The target is a DUF2255 family protein from a Gammaproteobacteria bacterium.

Target sequence: MGALRRCLTTVNCVVLPTVLLLGCNADFVPLPGGALTGRVALPLADWSAIGKHEVIRLETNPAEPYSVKLWIVERGAALYVHAGANRTAWVAHMEADSNVKVLMGEALYELSADRVTRQDEFDAFANDYEAKYGTRPRNENVSEAYVYRLRPRN

Starting minibinder sequence: QMSPVFQELKRRVEKGEIPAHEEVAQMLEEMSKAEQAIMFAILLLNGYKEKEVKAIIRMLEKQ

Structure prediction before any mutation:
């Protein structure tokens, strides 16, 4: 009889940690990964050669690797990723350190990430995004969007 | 009872926040099919075009 009453107190302790964890989830994406594993490959001079790859994995923050799945838009020697208006953890990482990696299949590409700041580059990205995915990004102004160009280092 | 991820996406959409379509698809992946169906209606009621919702569904199917 006494053991059943003590079990009720244990249930209350579990609820408090769960509530705290829910309040800290700012990105609302699947749990991120760590360092990517793959065969290091030379960046392509023209990414159209990979076909119509849609989903890739991006690694940011080289000192403490963090990785997420993203959709990609290829444009010649550049790859593009974006977070819309959401300043995600991986956006903040790339602001601090532009060194990133992209995993496509087994190939791991070492790239540099720079934010797209020109409206004409954003518009070209948005046109190719529409051609690939069937609609334009919802963001209309480059200053309100986190769009990153991934290019060969140096 | 709707999941926390459903309630957060609903909040963003109704406030006019502009998440990327792939972030919407990633959040939808965490929802039940019943929650997804309701969310598609919420998106349409909040100014998403049919072609945008179709693109989000395609992205969701490729995850």
């Amino acid at each position: 009889m006494g053991a059943l009453r003590r079990c009720l107190t244990t249930v209350n302790c579990v609820v408090l940690p769960t509530v705290l964890l829910l309040g800290c989830n700012a990105d609302f994406v699947p749990l991120p990964g760590g360092a990517l594993t793959g065969r290091v490959a030379l960046p392509l001079a023209d990414w159209s050669a990979i076909g119509k790859h849609e989903v890739i994995r991006l690694e940011t923050n080289p000192a403490e690797p963090y990785s997420v799945k993203l959709w990609i838009v290829e444009r010649g020697a550049a790859l593009y990723v974006h977070a819309g208006a959401n300043r995600t953890a991986w956006v903040a990482h790339m602001e601090a350190d532009s060194n990133v990696k992209v995993l496509m299949g087994e190939a791991l590409y070492e790239l540099s990430a720079d934010r797209v700041t020109r409206q004409d580059e954003f518009d070209a990205f948005a046109n190719d995004y529409e051609a690939k995915y069937g609609t334009r990004p919802r963001n209309e102004n480059v200053s309100e969007a986190y769009v990153y160009r991934l290019r060969p280092r140096n | 009872q709707m999941s926390p991820v459903f309630q957060e996406l609903k909040r963003r959409v109704e406030k006019g926040e502009i998440p990327a379509h792939e972030e919407v698809a990633q959040m939808l992946e965490e929802m039940s099919k019943a929650e997804q169906a309701i969310m598609f209606a919420i998106l349409l009621l909040n100014g998403y075009k049919e072609k945008e919702v179709k693109a989000i569904i395609r992205m969701l199917e490729k995850q």

All structures and effects on binding described here come from calculation, and none has been measured.

## Mutant 1: E8V and Y48D

The binder's E8, in helix 1, rests against target F28, and its loop residue Y48 lies against target R138. What do E8V and Y48D do together?

Prediction: The mutant ranks lower than the parent sequence, the best design so far, and has no reliable pose. Both shorter side chains may give up useful packing, but their effects cannot be separated.

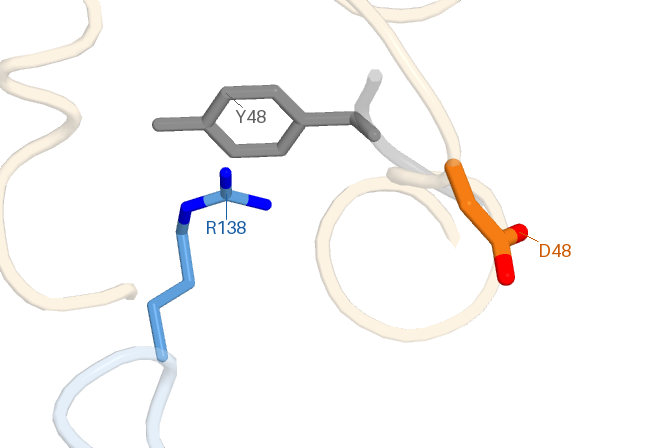
Y48D near target R138, overlaid on the parent's pose, with the old side chain gray, the new one orange and target residues blue. Throughout, dashed lines are the polar contacts of just the one model drawn; some don't hold up in repeat predictions, and the text doesn't count them.

## Mutant 2: E23D

In binder helix 2, E23 touches and hydrogen-bonds to target N86. How does E23D, the same charge on a shorter side chain, compare?

Prediction: Binding is predicted to be worse, and the model cannot place the binder with confidence. Aspartate may be too short to reach N86.

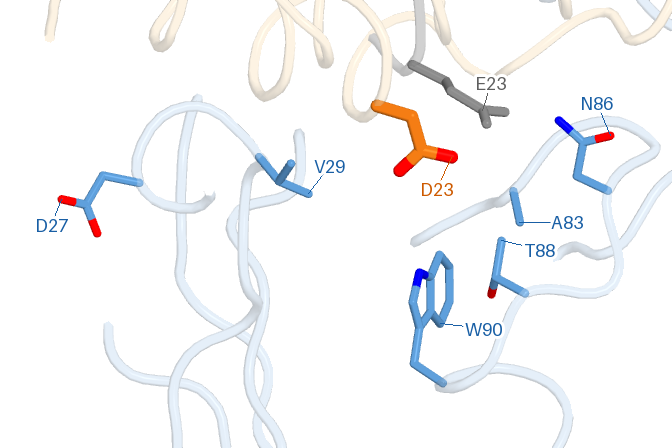
E23D with target D27, V29, A83 and N86.

## Mutant 3: M59L

M59, in binder helix 4, sits against the target's aromatic W71, Y129 and Y133. What happens with M59L?

Prediction: The calculation disfavors it and yields no dependable pose. Leucine is also hydrophobic, but its branched shape may fit these rings less well than flexible methionine.

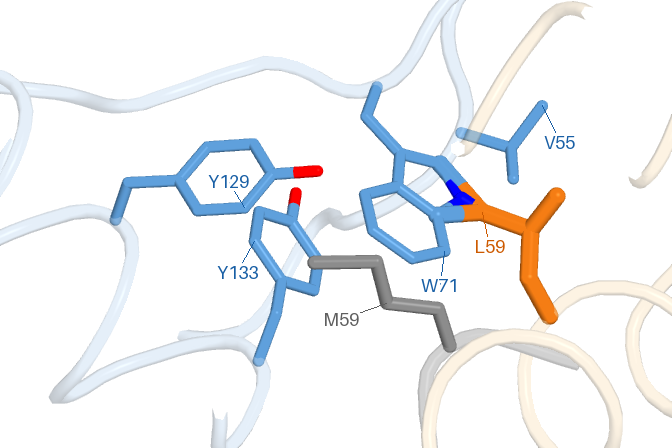
M59L with target V55, W71, Y129 and Y133.

## Mutant 4: Q26N

Q26, in binder helix 2, touches target P30 and W71 and hydrogen-bonds to the backbone of target K69. Does Q26N make a difference?

Prediction: The ranking is about the same, and the parent sequence stays. N26 keeps the backbone bond and the W71 contact, so the shorter amide seems sufficient. It loses P30, and binder I18 and E23 also shed some contacts.

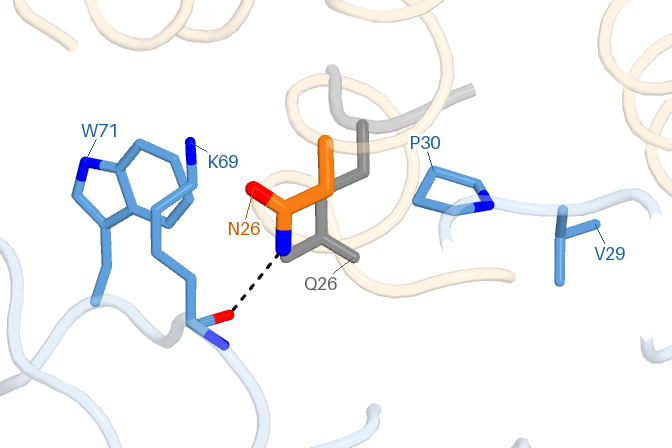
Q26N with target V29, P30, K69 and W71.

## Mutant 5: P4A and K51E

P4, in binder helix 1, has no lasting target contact, while K51, in helix 4, forms a salt bridge with target E130. What follows from P4A with K51E?

Prediction: Predicted affinity is lower, and the binder's placement is uncertain. Reversing the charge beside E130 could turn attraction into repulsion, though P4A may contribute.

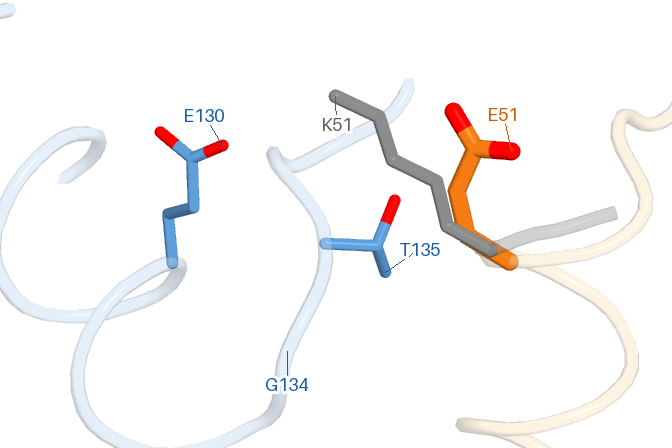
K51E with target E130, G134 and T135.

## Mutant 6: K62R

Near the end of binder helix 4, K62 lies against target E54 and forms a salt bridge with it. How does K62R fare?

Prediction: The modelled interaction is essentially unchanged, so lysine stays. Arginine keeps the salt bridge and touches target W71, while binder Q63 loses its own W71 contact. Either positive residue seems to serve.

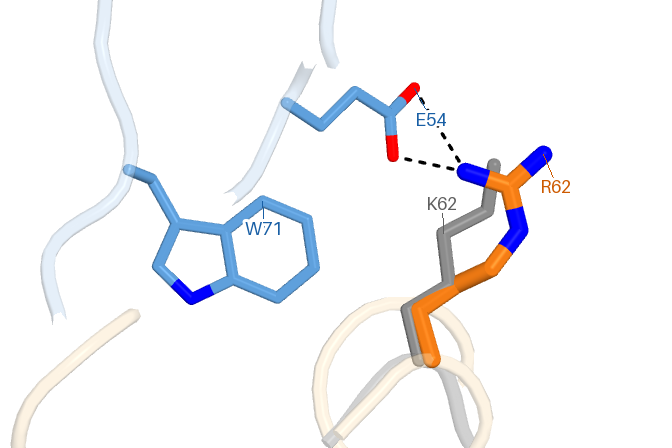
K62R with target E54 and W71.

## Mutant 7: E22D

E22, in binder helix 2, touches target W71 and H82 and hydrogen-bonds to target H82 and Y129. What does shortening it with E22D do?

Prediction: The mutant ranks far higher and becomes the parent sequence. D22 nestles against target L70 and W71 and hydrogen-bonds to the W71 backbone. Binder H21 now reaches W71 and M59 reaches target E54, although binder I18 and E23 lose some contacts. The short carboxylate probably lets the helix settle against this target strand, anchored to a backbone that moves less than side chains do.

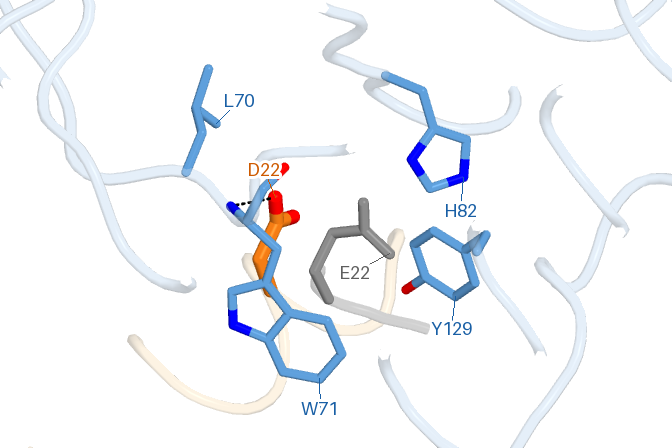
E22D with target L70, W71, H82 and Y129.

## Mutant 8: I18D and K51Q

Binder loop residue I18 rests on target R138, and K51 now only grazes target E130, G134 and T135. What is the effect of I18D with K51Q?

Prediction: The calculation favors the pair, and both are carried forward. D18 forms a salt bridge with R138, Q51 stays at the fringe, and binder K62 adds packing against target E54. The new charge pair is the likelier cause, though neither substitution is tested alone.

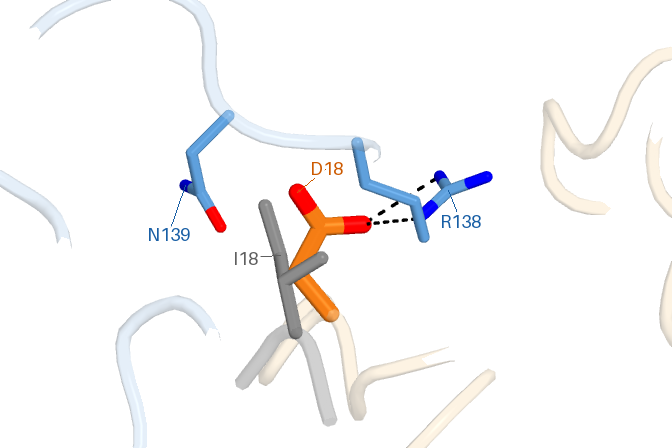
I18D with target R138 and N139.

## Mutant 9: M2E and A25S

M2, at the binder's N-terminus, has no stable target contact, and A25, in helix 2, just brushes target W71. Do M2E and A25S matter?

Prediction: This mutant is predicted to bind worse. E2 still makes no stable contact, S25 still brushes W71, and binder E30 loses its contact with target P30. These small differences do not explain the decline.

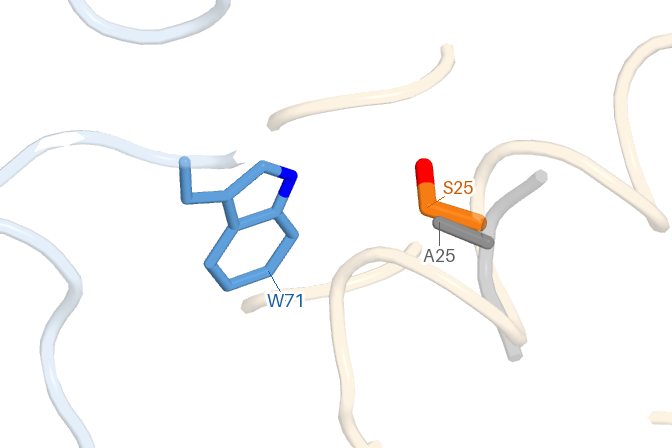
A25S with target W71.

## Mutant 10: Q51F and M59W

In binder helix 4, Q51 skims target G134 and T135, while M59 contacts target E54, W71 and Y133. How do the aromatic substitutions Q51F and M59W perform?

Prediction: The modelled interaction gets much weaker. F51 remains peripheral. W59 hydrogen-bonds to E54 and touches target V55 and W71, but loses Y133. The salt bridge from binder E29 to target K69 also goes, as does some packing by binder E52 and K62. Tryptophan may be too bulky here, though F51 could share responsibility.

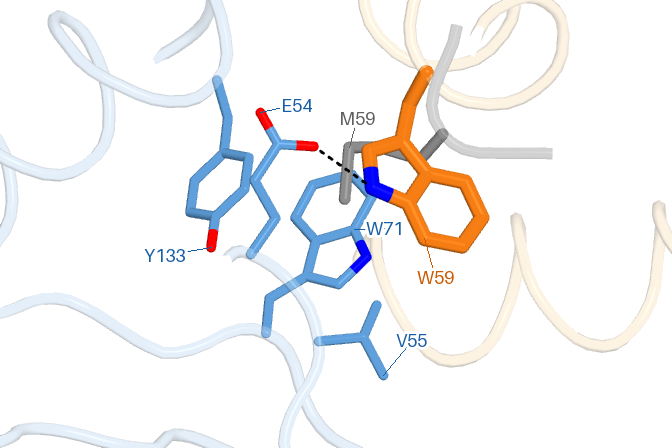
M59W with target E54, V55, W71 and Y133.

## Mutant 11: D18N and D22E

Binder D18 pairs with target R138, and D22 holds target L70 and W71, including the W71 backbone. Where do D18N and D22E leave the design?

Prediction: It ranks far lower, and the pose shifts. N18 trades the salt bridge for a hydrogen bond to R138 and gains a backbone bond to target A85. E22 returns to target H82 and Y129, giving up the W71 backbone, while binder H21, E29 and E30 lose contacts. Since E22D alone brought a large gain, its reversal probably explains much of the loss.

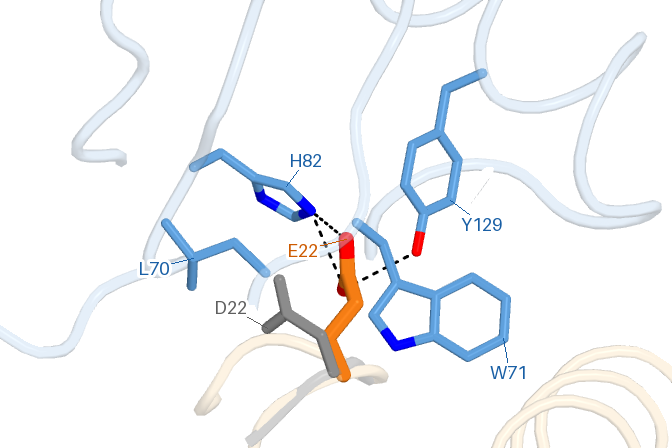
D22E with target L70, W71, H82 and Y129.

## Mutant 12: H21T and M59V

H21, in binder helix 2, fits among target W71, Y129, P137 and R138 and hydrogen-bonds to Y129. Binder M59 touches target E54, W71 and Y133. What comes of H21T with M59V?

Prediction: Predicted affinity is lower. T21 keeps only W71, V59 loses E54, and binder D22 loses target L70. The smaller side chains probably leave this surface underfilled, despite new contacts from binder A25 and Q63.

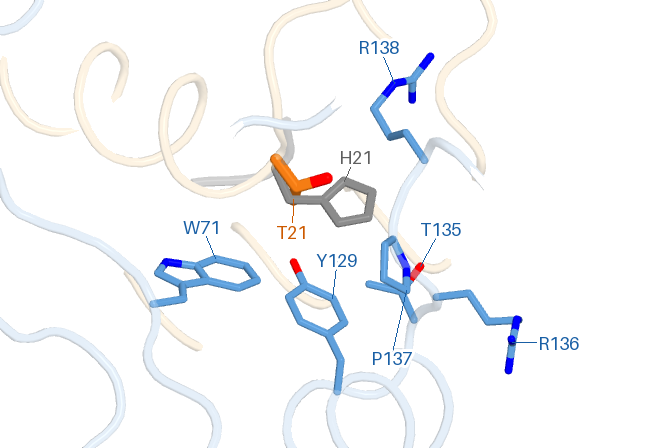
H21T with target W71, Y129, P137 and R138.

## Mutant 13: P19F and Y48L

Two binder loop residues flank target R138: P19 touches it lightly and Y48 lies against it. How does P19F with Y48L rank?

Prediction: It ranks far lower, with no trustworthy pose. Losing proline may loosen its loop, and leucine lacks the flat ring that suits an arginine neighbor. Either or both could be responsible.

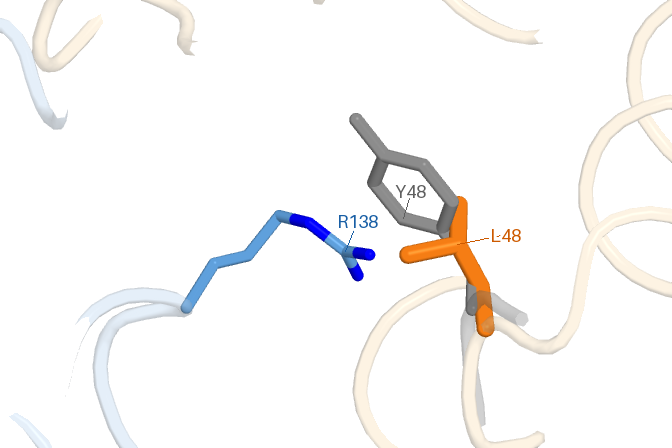
Y48L near target R138, overlaid on the parent's pose.

## Mutant 14: I57E

I57, in binder helix 4, makes no sustained contact with the target. What does adding a charge with I57E do?

Prediction: The ranking hardly moves, and isoleucine stays. E57 is also clear of the target, which probably explains the tolerance. Nearby, binder Q51 gains some packing while E52 and K62 lose some.

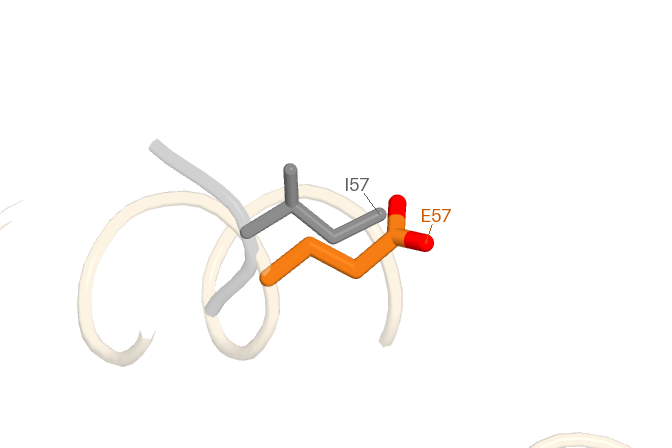
I57E, with no target residue close enough to be drawn.

## Mutant 15: D22L and E30R

In binder helix 2, D22 touches target L70 and W71 and bonds to the W71 backbone, while E30 rests on target P30. What results from D22L and E30R?

Prediction: The calculation strongly disfavors them. L22 keeps the packing, but its side chain cannot hydrogen-bond. R30 leaves P30 and only grazes target D27 and F28, and binder E29 loses its salt bridge to target K69. New backbone bonds from the binder's loops do not compensate. Position 22 probably needs more than packing, although E30R may also hurt.

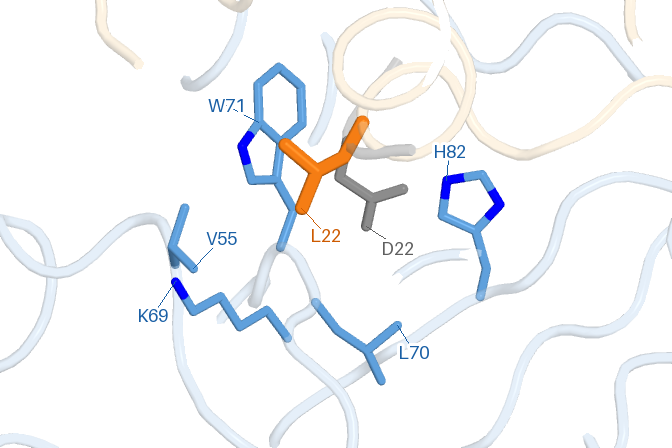
D22L with target K69, L70, W71 and H82.

## Mutant 16: A25S and Q26N

Binder A25 brushes target W71, and Q26 now lies against target K69 and bonds to its backbone. How do A25S and Q26N behave together?

Prediction: The modelled interaction gets stronger, and this becomes the parent sequence. Both positions keep their contacts, and binder K62 loses some packing on target E54, so the contacts offer no clear explanation. Q26N was neutral in the starting design and A25S was disfavored alongside M2E, which suggests that context matters.

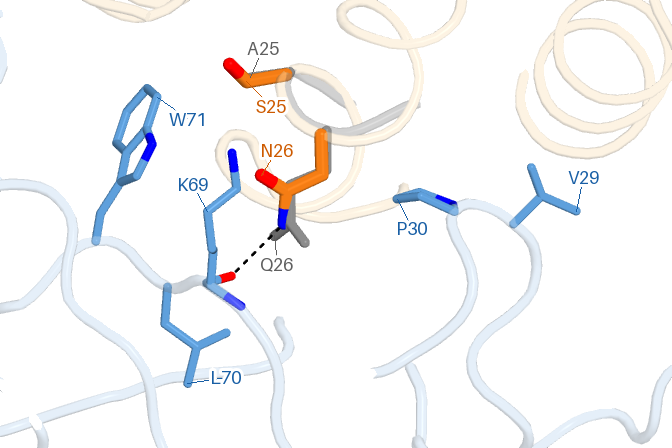
Q26N and A25S with target P30, K69, L70 and W71.

## Mutant 17: N26Y and I56L

Binder N26 touches target K69 and bonds to its backbone, while I56, in helix 4, barely reaches target W71. What do N26Y and I56L do?

Prediction: The mutant is predicted to bind much worse. Y26 leaves K69 for target V29, and binder M27 loses target P30, although L56 and S25 now sit against W71. Losing the amide's backbone bond is a plausible cause, but I56L is not tested separately.

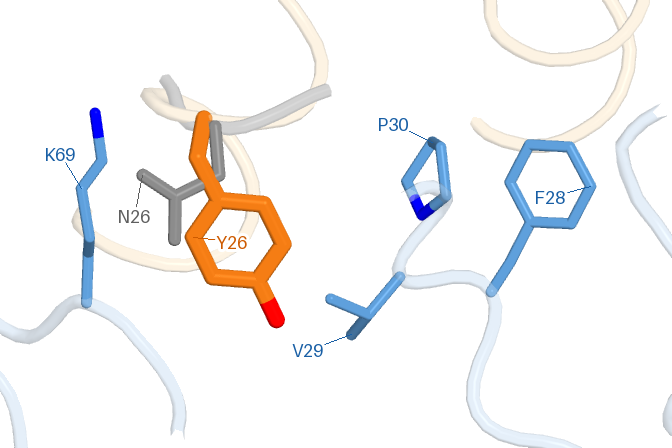
N26Y with target F28, V29, P30 and K69.

## The final design

Mutant 16 is the best overall. It carries I18D, E22D, A25S, Q26N and K51Q, ranks far higher than the starting design, and has a confidently predicted interface.

Final sequence: QMSPVFQELKRRVEKGEDPAHDEVSNMLEEMSKAEQAIMFAILLLNGYKEQEVKAIIRMLEKQ

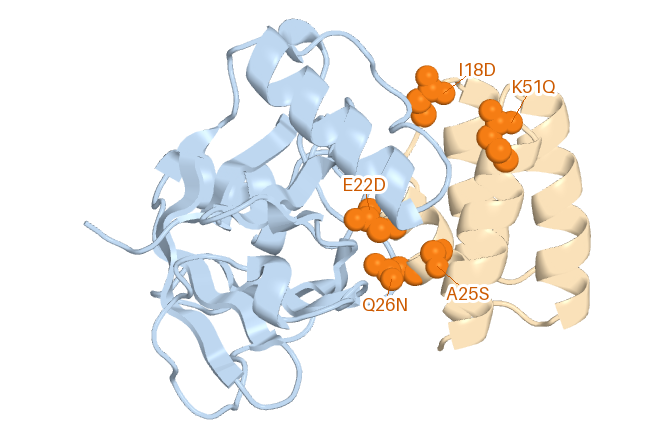
The final complex, with the target pale blue, the binder pale orange and side chains that differ from the start as orange spheres.

The predictions favor a binder that hydrogen-bonds to the backbone of the target strand from K69 to W71. Aspartate at binder position 22 has the clearest support, with an amide at 26, asparagine in the best design. Around the target's W71, Y129 and Y133, they favor keeping binder H21 and a flexible methionine at 59.

Complementary charges surround this center. Binder D18 and E52 pair with target R138, which also rests against binder Y48. Binder E29 pairs with target K69, and binder R58 and a lysine or arginine at 62 pair with target E54.

The calculations argue against glutamate at binder position 22, leucine at 59 and, at least in the starting design, aspartate at 23. Evidence from paired substitutions is less certain, but suggests avoiding leucine at 22, bulky rings at 26 or 59, a negative charge at 51, and the loss of H21 or Y48.